# Shaping a minibinder around a tyrosine loop

A tyrosine stood out on a loop of our target, a lamin tail domain-containing protein from Dyadobacter, its ring surrounded by lysines and arginines. Against this site lay a minibinder of 88 residues. Every structure here was modelled and every verdict on binding predicted from those models, with nothing measured.

The target sequence: MKPLLLLVLFIGCSFSTSFGQHQKLLYNSSDIGQSDSLTIKTIRGQQYSRYVKVFNRSGTKIKIPKDSLWGFTDRKGHIYRFYKKLPYRVVFKNDFVKYIYNGCRFTNIFYSKSPDSEMVRWKRNL

The starting binder: DEEDFDEDAFHRVMIRIMDYFDDNLSDEEQERLRGKIARLYRLIYRKFERNDFDDEEEEEILEALKNAEDMEEALEEIIEELEEELEQ

Computed backbone of the complex, before any changes:
Amino acid sequence: MKPLLLLVLFIGCSFSTSFGQHQKLLYNSSDIGQSDSLTIKTIRGQQYSRYVKVFNRSGTKIKIPKDSLWGFTDRKGHIYRFYKKLPYRVVFKNDFVKYIYNGCRFTNIFYSKSPDSEMVRWKRNL
Amino acid sequence: DEEDFDEDAFHRVMIRIMDYFDDNLSDEEQERLRGKIARLYRLIYRKFERNDFDDEEEEEILEALKNAEDMEEALEEIIEELEEELEQ
Repeated sequence: MKPLLLLVLFIGCSFSTSFGQHQKLLYNSSDIGQSDSLTIKTIRGQQYSRYVKVFNRSGTKIKIPKDSLWGFTDRKGHIYRFYKKLPYRVVFKNDFVKYIYNGCRFTNIFYSKSPDSEMVRWKRNL
Repeated sequence: DEEDFDEDAFHRVMIRIMDYFDDNLSDEEQERLRGKIARLYRLIYRKFERNDFDDEEEEEILEALKNAEDMEEALEEIIEELEEELEQ
């Protein structure tokens, strides 16, 4: 008996090809899995402004205060959470969420118990 | 961890500079200069990681931006100075 064929078919579903993803705005952490960014052409200001500036495909421009957003996703599928107006890269771990500023990997990081909870400064087990 | 990085000072400085750009540059100017602004923010973060950024440097940056006749040239000069300091 050869059940291996069915196993191989299920493994392939998780692979993403080389396509970019659409940028999305996340108003709360529950938006992470939702698909609703097809009208957005680009997002600007996420790195340098108090506002996220949304340019949609119809040509409309909208400014959204970062304080009204949980975060956003980029075209590579990376998830960012805003904290004090700065975008932090989200890294999911087994028991907590880790946050890294803009590609910086050093010891001064933030974490939260879940995407819904407050970000706090990482304190080593002192 | 905490002794190597003053989180509150870092966010205060970043928000103050971000507010300056939002208050003093048009959306078009910010878009044109976005690469240099992002570079500036990354360099400030690196200086904070090394515990090498203080209130005098914050005020020098803001004063240089305030007095700039050409914002792009002012940003280039600030970036170049910070890069030199980080190489030391």

That tyrosine was the target's Tyr48, and the binder's first and second helices both reached it. The first also ran past the target's Arg50 and Leu86, while the second stretched from its Lys53 to its Tyr101. Each step mutated the best binder so far, which we will call the incumbent.

## Isoleucine 37 to leucine

We began in the binder's second helix with isoleucine 37 to leucine. The isoleucine rested against the target's Tyr48.

Predicted binding was far weaker, and the starting design stayed. No reliable pose emerged, so contacts could not explain why moving a methyl branch cost so much in this sequence.

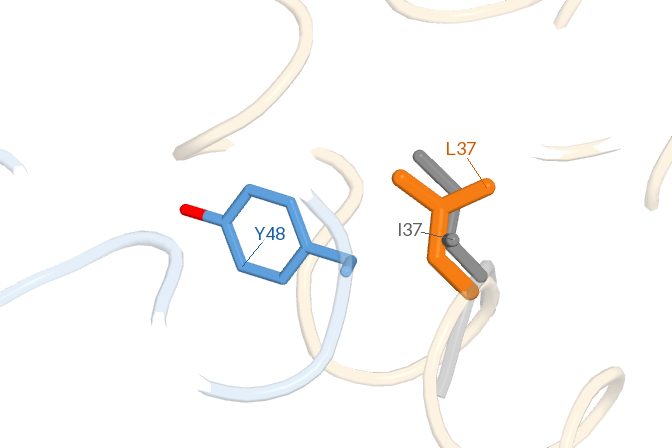
Isoleucine 37 to leucine, overlaid on the earlier pose, with the old side chain gray, the new one orange and target Tyr48 blue. Dashes in these pictures mark polar contacts in a single prediction; the discussion ignores those that don't recur across predictions.

## Alanine 38 to asparagine

Next door came alanine 38 to asparagine. The small alanine had no lasting contact with the target.

This variant was a better predicted binder and became the incumbent. Asn38 only grazed the target's Gln47 and Tyr48. A longer, polar side chain may have suited the edge of that loop, though such light contact was thin evidence.

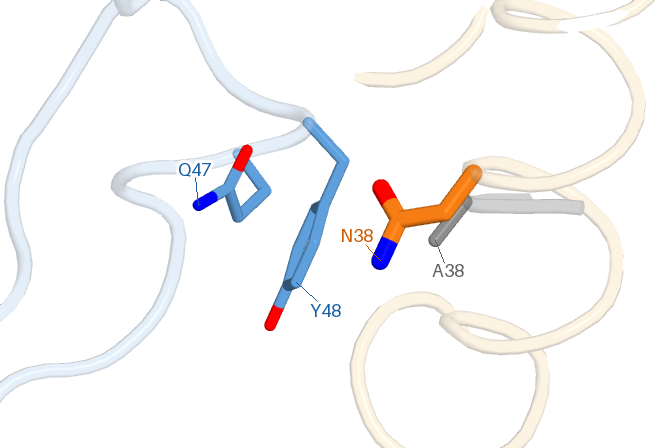
Alanine 38 to asparagine, beside target Gln47 and Tyr48.

## Phenylalanine 10 to aspartate and tyrosine 41 to isoleucine

This step paired phenylalanine 10 to aspartate, in the first helix, with tyrosine 41 to isoleucine, in the second. Phe10 leaned on the target's Leu86, while Tyr41 lay against its Tyr48 and hydrogen-bonded to that residue's backbone.

The modelled interaction got much weaker, and the pair was dropped. The binder could not be placed with confidence. Losing either ring, or putting a charge beside a leucine, might have been responsible.

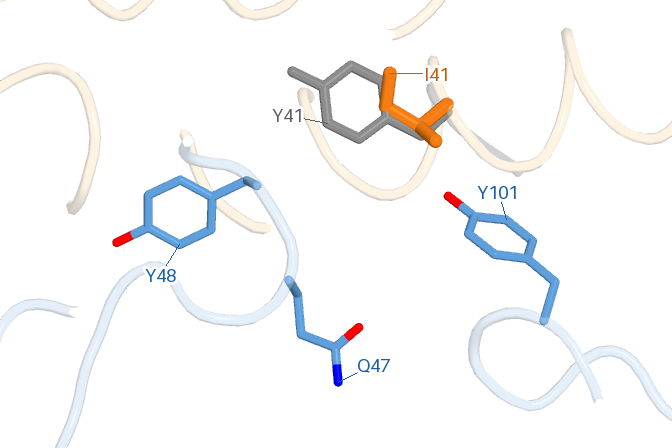
Tyrosine 41 to isoleucine, overlaid on the earlier pose near target Gln47, Tyr48 and Tyr101.

## Methionine 18 to glutamine

Methionine 18 to glutamine altered a first-helix residue that nestled against the target's Tyr48, Ser49 and Arg50.

The mutation was expected to reduce affinity sharply and was discarded. No convincing pose remained. Glutamine is close to methionine in size, so the likely trouble was polarity: an amide is costly to bury without hydrogen-bond partners.

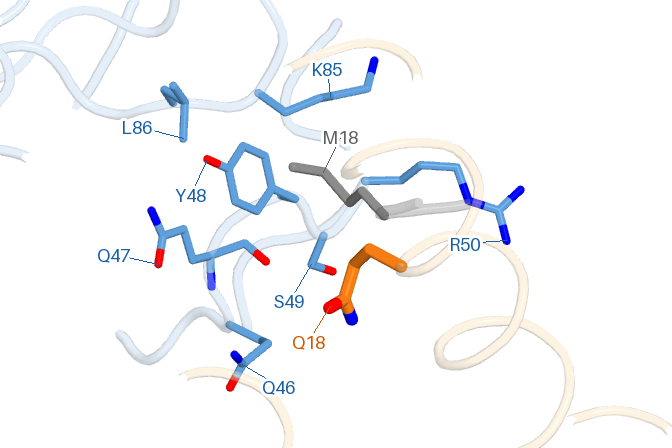
Methionine 18 to glutamine, among target residues including Tyr48, Ser49, Arg50 and Lys85.

## Aspartate 1 to glutamine and tyrosine 41 to leucine

Aspartate 1 to glutamine changed the binder's tip, which had no steady partner. Alongside it, tyrosine 41 to leucine replaced the ring that touched and hydrogen-bonded to the target's Tyr48.

The result was a far poorer predicted binder, so the incumbent held. Gln1 stayed free, and Leu41 met Tyr48 without the hydrogen bond. The binder's Met18 also lost the target's Arg50, and its Tyr45 lost a bond to the target's Asn108 backbone. Position 41 seemed the likelier cause, perhaps because leucine lacks a broad, flat face.

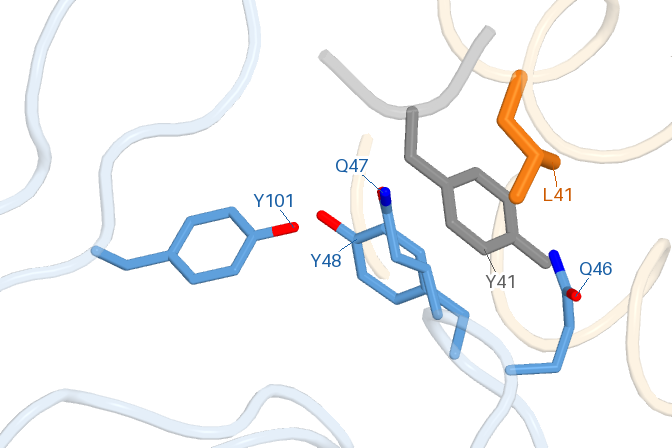
Tyrosine 41 to leucine, with target Gln46, Gln47, Tyr48 and Tyr101.

## Glutamate 7 to serine and asparagine 38 to histidine

Next came glutamate 7 to serine with asparagine 38 to histidine. Glu7, early in the first helix, hydrogen-bonded to the target's Tyr83 and touched its Phe110. Asn38 skimmed the target's Gln47 and Tyr48.

Predicted binding was about the same, and neither mutation was kept. Ser7 bonded to the target's Asn108 and touched its Arg121, while His38 settled on its Gln47. The binder's Phe5 and Tyr45 rearranged their contacts too, so gains may simply have balanced losses.

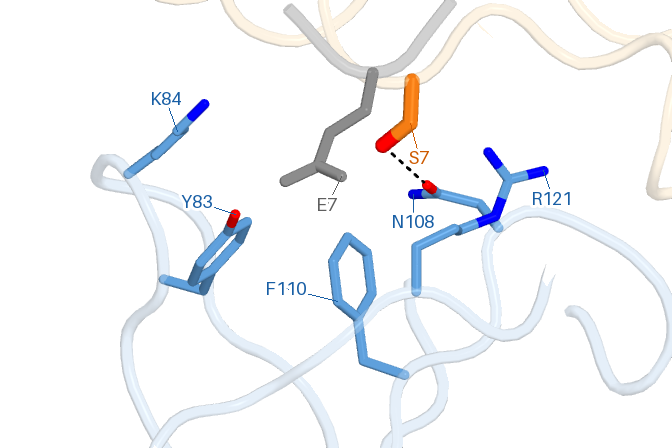
Glutamate 7 to serine, with target Tyr83, Lys84, Asn108, Phe110 and Arg121.

## Aspartate 19 to valine and aspartate 22 to glutamate

Aspartate 19 to valine and aspartate 22 to glutamate changed first-helix acids that both formed salt bridges with the target's Arg50. Asp22 also hydrogen-bonded to the target's Ser49 and the Arg50 backbone.

Together they made the modelled interaction far weaker, and both were abandoned. The variant found no dependable pose. Removing one charge and lengthening the other side chain plausibly spoiled the fit around the arginine.

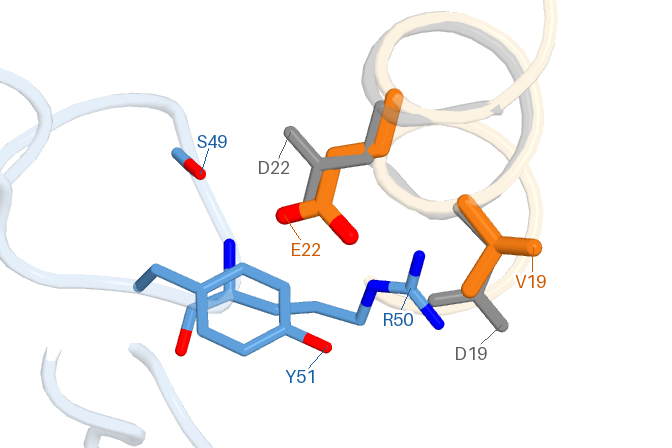
Aspartate 19 to valine and aspartate 22 to glutamate, overlaid on the earlier pose by target Ser49, Arg50 and Tyr51.

## Glutamate 7 to proline

Glutamate 7 to proline returned us to the residue that met the target's Tyr83 and Phe110.

Predicted binding was much weaker, leaving the incumbent in place. The binder's position became uncertain. Since serine had been tolerated here, albeit with another mutation, the lost charge seemed a poor explanation. Proline, with its constrained backbone and missing amide hydrogen, may have distorted the start of the helix.

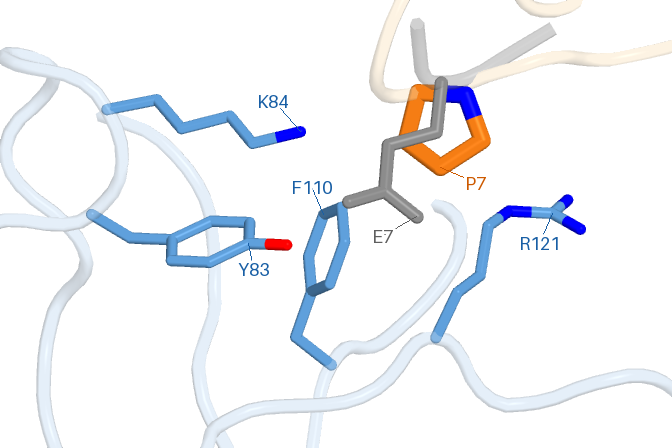
Glutamate 7 to proline, overlaid on the earlier pose near target Tyr83, Lys84, Phe110 and Arg121.

## Methionine 14 to glutamine

Two turns along that helix, methionine 14 to glutamine replaced a side chain lying on the target's Leu86.

This made a far poorer predicted binder, which was set aside. No trustworthy pose appeared. As at position 18, a polar amide probably could not stand in for a greasy contact.

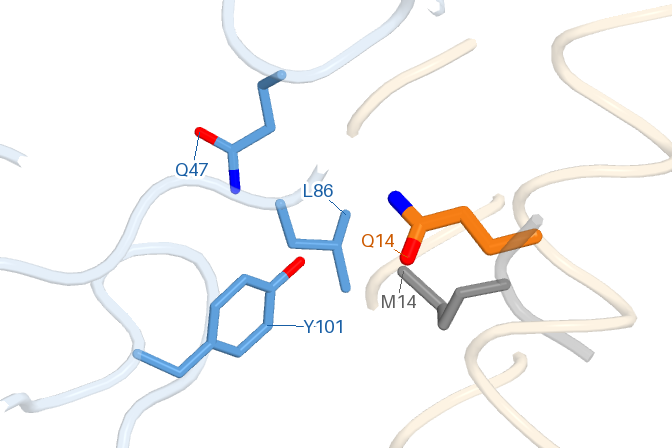
Methionine 14 to glutamine, with target Gln47, Leu86 and Tyr101.

## Glutamate 7 to tryptophan and aspartate 22 to tyrosine

Glutamate 7 to tryptophan and aspartate 22 to tyrosine exchanged acids for large rings. Glu7 had engaged the target's Tyr83 and Phe110, and Asp22 its Ser49 and Arg50.

The pair was expected to reduce affinity greatly and went no further. There was no clear pose to inspect. Tyrosine could not reproduce the salt bridge to Arg50, which may have mattered, but so may the tryptophan's bulk.

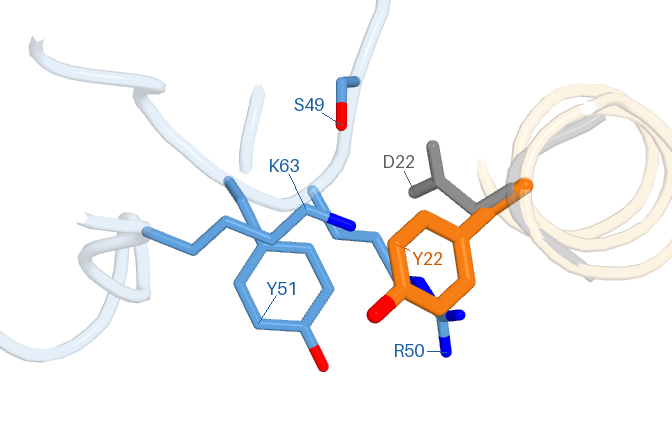
Aspartate 22 to tyrosine, overlaid on the earlier pose by target Ser49, Arg50, Tyr51 and Lys63.

## Isoleucine 15 to valine

Isoleucine 15 to valine trimmed a carbon from a first-helix residue touching the target's Lys84.

The modelled interaction was essentially unchanged, and isoleucine stayed. Val15 touched the target's Lys85 instead, and the binder's Tyr45 lost its bond to the target's Asn108 backbone. Either branched side chain could apparently rest against a lysine's hydrocarbon stem.

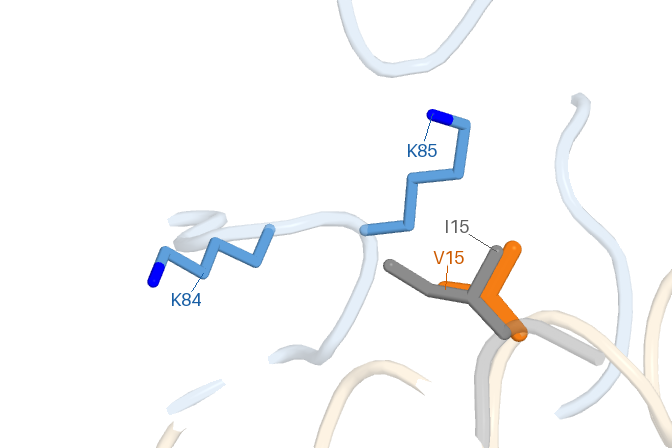
Isoleucine 15 to valine, beside target Lys84 and Lys85.

## Tyrosine 41 to phenylalanine and tyrosine 45 to phenylalanine

Tyrosine 41 to phenylalanine and tyrosine 45 to phenylalanine removed hydroxyls from the second helix. Tyr41 lay on the target's Tyr48 and bonded to its backbone. Tyr45 lay on the target's Tyr101 and Cys104 and bonded to its Asn108 backbone.

Predicted binding was stronger, giving us a new incumbent. Both hydrogen bonds were gone, yet Phe41 still met Tyr48, and Phe45 added the target's Thr107 and Ile109 to Tyr101 and Cys104. Ring packing seemed to matter more than the hydroxyls, although neither mutation could be credited alone.

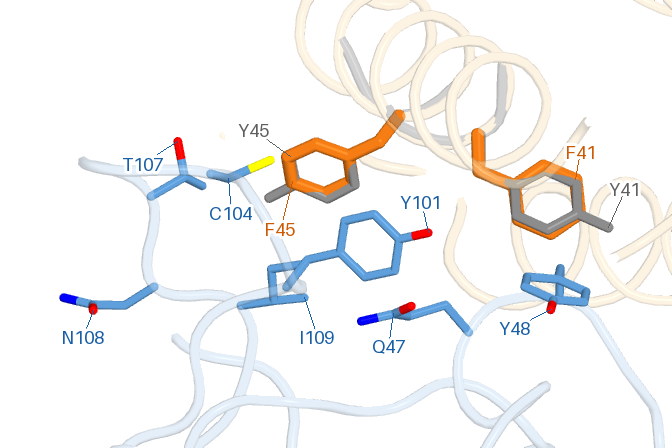
Tyrosines 41 and 45 to phenylalanine, with target residues including Tyr48, Tyr101, Cys104, Thr107 and Ile109.

## Aspartate 22 to leucine and glutamate 49 to lysine

Aspartate 22 to leucine was combined with glutamate 49 to lysine. Asp22 held the target's Ser49 and Arg50, while the binder's Glu49, late in the second helix, hydrogen-bonded to the target's Thr107.

The variant was a much poorer predicted binder and was not retained. It lacked a credible pose. Both mutations made the binder less negative, which plausibly suited this positive site badly, and leucine offered no side-chain hydrogen bonds.

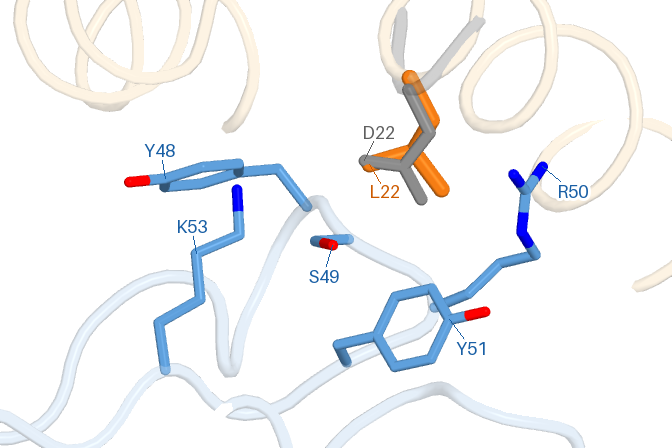
Aspartate 22 to leucine, overlaid on the earlier pose near target Tyr48, Ser49, Arg50, Tyr51 and Lys53.

## Aspartate 22 to glutamate and phenylalanine 45 to tyrosine

Aspartate 22 to glutamate lengthened the acid facing the target's Ser49 and Arg50. Phenylalanine 45 to tyrosine returned a hydroxyl to the ring on the target's Tyr101, Cys104, Thr107 and Ile109.

The modelled interaction got far weaker, and the incumbent remained. Glu22 kept the aspartate's contacts, but the binder shifted: Tyr45 moved to the target's Phe106, and Glu7 left the target's Tyr83 and Lys84 for its Arg121. Either mutation could have pushed the helices out of register, even with the local bonds at position 22 intact.

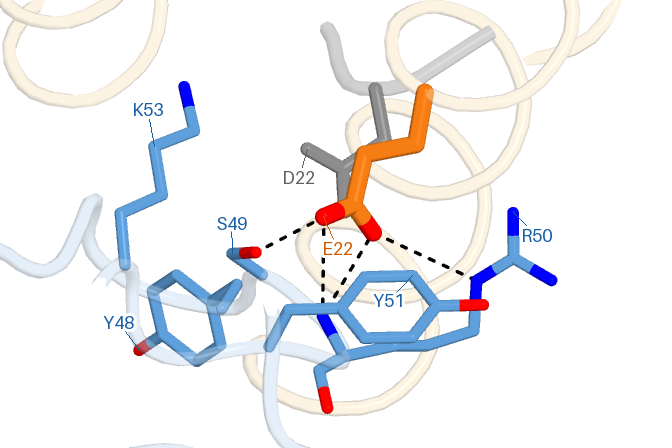
Aspartate 22 to glutamate, with target Tyr48, Ser49, Arg50, Tyr51 and Lys53.

## Glutamate 3 to aspartate and isoleucine 37 to leucine

This step joined glutamate 3 to aspartate with isoleucine 37 to leucine. Glu3, in the binder's opening loop, had no regular partner, and Ile37 sat against the target's Tyr48.

The combination was expected to enhance affinity and became the incumbent. Asp3 just brushed the target's Arg124, and Leu37 stayed on Tyr48. The binder's Asn38 now hydrogen-bonded to the target's Gln47, while its Asp27 leaned on the target's Lys63 instead of Lys53.

Recall that this leucine alone had fared very badly at the outset. Its effect apparently depended on its surroundings, perhaps the nearby Asn38 and Phe41 acquired since, but its share could not be separated from that of Asp3.

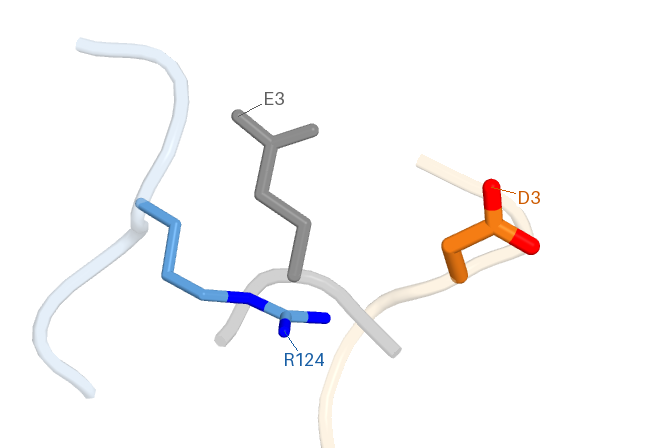
Glutamate 3 to aspartate near target Arg124, with the old binder overlaid on the new pose.

## Methionine 18 to glutamine and arginine 34 to aspartate

Methionine 18 to glutamine came next, with arginine 34 to aspartate. Met18 touched the target's Tyr48, Ser49, Arg50 and Lys85. Arg34, in the second helix, lay against the target's Tyr48 and its similarly charged Arg44.

Predicted binding was far weaker, and neither change survived. The binder adopted a different pose, with Gln18 on the target's Tyr48 and Ser49, and Asp34 bonded to its Gln46. The glutamine's earlier showing could account for this, leaving the aspartate's part unclear from this step.

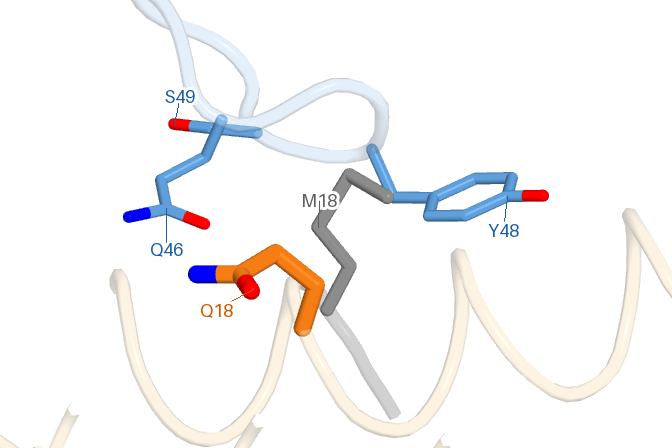
Methionine 18 to glutamine by target Gln46, Tyr48 and Ser49, with the old binder overlaid on the new pose.

## Isoleucine 15 to leucine and methionine 18 to glutamine

Isoleucine 15 to leucine and methionine 18 to glutamine changed residues a turn apart. Ile15 touched the target's Lys84, and Met18 its Tyr48 loop and Lys85.

A far poorer predicted binder resulted, and the incumbent stood. The pose shifted, and neither new residue kept steady contact with the target. The binder's Asp22, Asp27 and Asn38 lost contacts as well. This again suggested a need for nonpolar packing at position 18, though the leucine may have contributed.

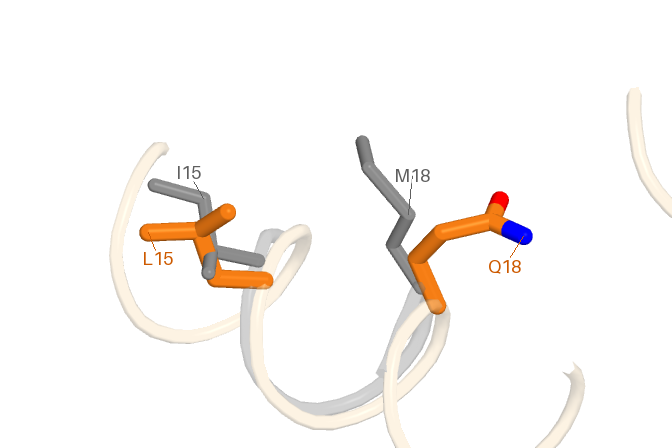
Isoleucine 15 to leucine and methionine 18 to glutamine, with the old binder overlaid on the new pose and no target residue near enough to draw.

## Arginine 34 to aspartate

Arginine 34 to aspartate was then made alone, reversing the charge of the residue that lay against the target's Arg44 and Tyr48.

The modelled interaction got much weaker, so arginine stayed. In a different pose, Asp34 scarcely reached the target's Gln46 and made no salt bridge with Arg44. The long arginine's packing was probably worth more than any relief from repulsion.

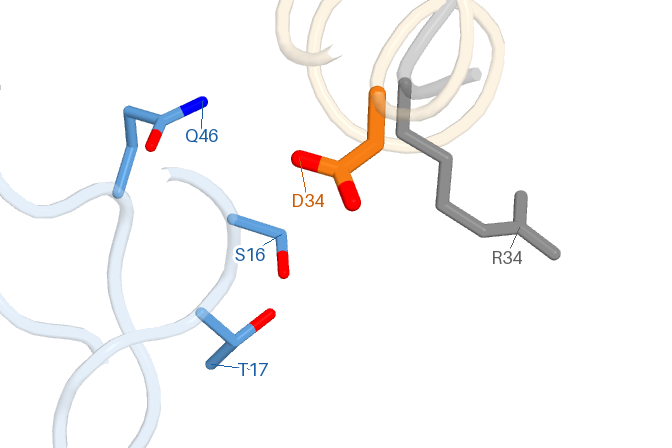
Arginine 34 to aspartate near target Ser16, Thr17 and Gln46, with the old binder overlaid on the new pose.

## Glutamine 30 to methionine

Glutamine 30 to methionine changed a second-helix residue that touched the target's Tyr48 and hydrogen-bonded to its Lys53.

Predicted binding hardly moved, and glutamine was retained. Met30 kept Tyr48 but gave up the hydrogen bond, while the binder's Asp27 and Glu31 lost packing against the target's Lys63 and Arg44. A greasier contact with the ring may have offset those losses.

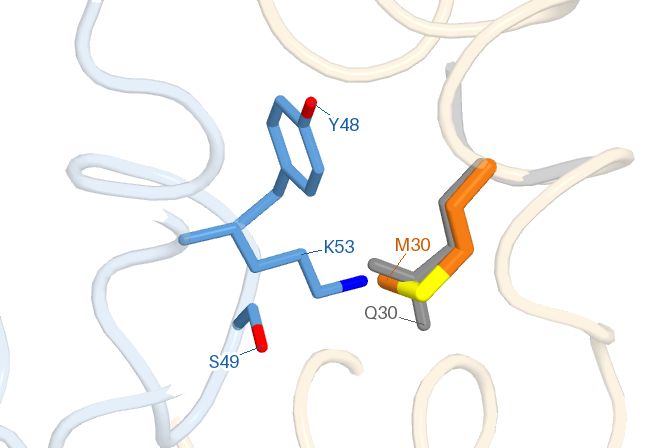
Glutamine 30 to methionine, with target Tyr48, Ser49 and Lys53.

## What the predictions favored

The best design overall was: DEDDFDEDAFHRVMIRIMDYFDDNLSDEEQERLRGKLNRLFRLIFRKFERNDFDDEEEEEILEALKNAEDMEEALEEIIEELEEELEQ

It carried glutamate 3 to aspartate, isoleucine 37 to leucine, alanine 38 to asparagine, and tyrosines 41 and 45 to phenylalanine. It was a far better predicted binder than the start, with a confidently modelled interface.

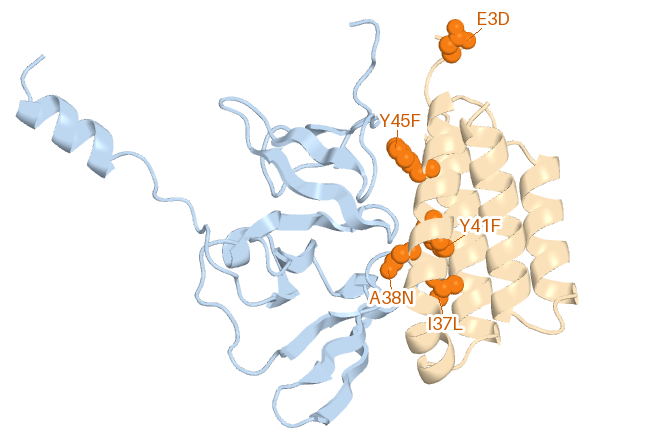
The final complex, with the target pale blue, the binder pale orange and side chains that differ from the start as orange spheres.

So what did this target want? The predictions favored a nonpolar center, with the binder's Met14 on the target's Leu86 and its Met18 against the Tyr48 loop. Paired mutations also pointed to aromatic rings at binder positions 41 and 45, preferably phenylalanines, facing the target's Tyr48, Tyr101 and Cys104, and possibly at position 10. Beside the loop, the models preferred the binder's long Arg34 and polar Asn38.

Around that center, binder acids met the target's positive charges, notably Asp22 at Ser49 and Arg50. Every replacement of Asp22 came with much weaker predicted binding, though none was tested alone. Binder positions 15 and 30 tolerated modest changes, and the choice at 37 seemed to depend on context.

The predictions argued against glutamine in place of the central methionines, aliphatic side chains at 41, proline at 7, and exchanging the well-packed arginine at 34 for a short acid, even with a positive target residue next to it.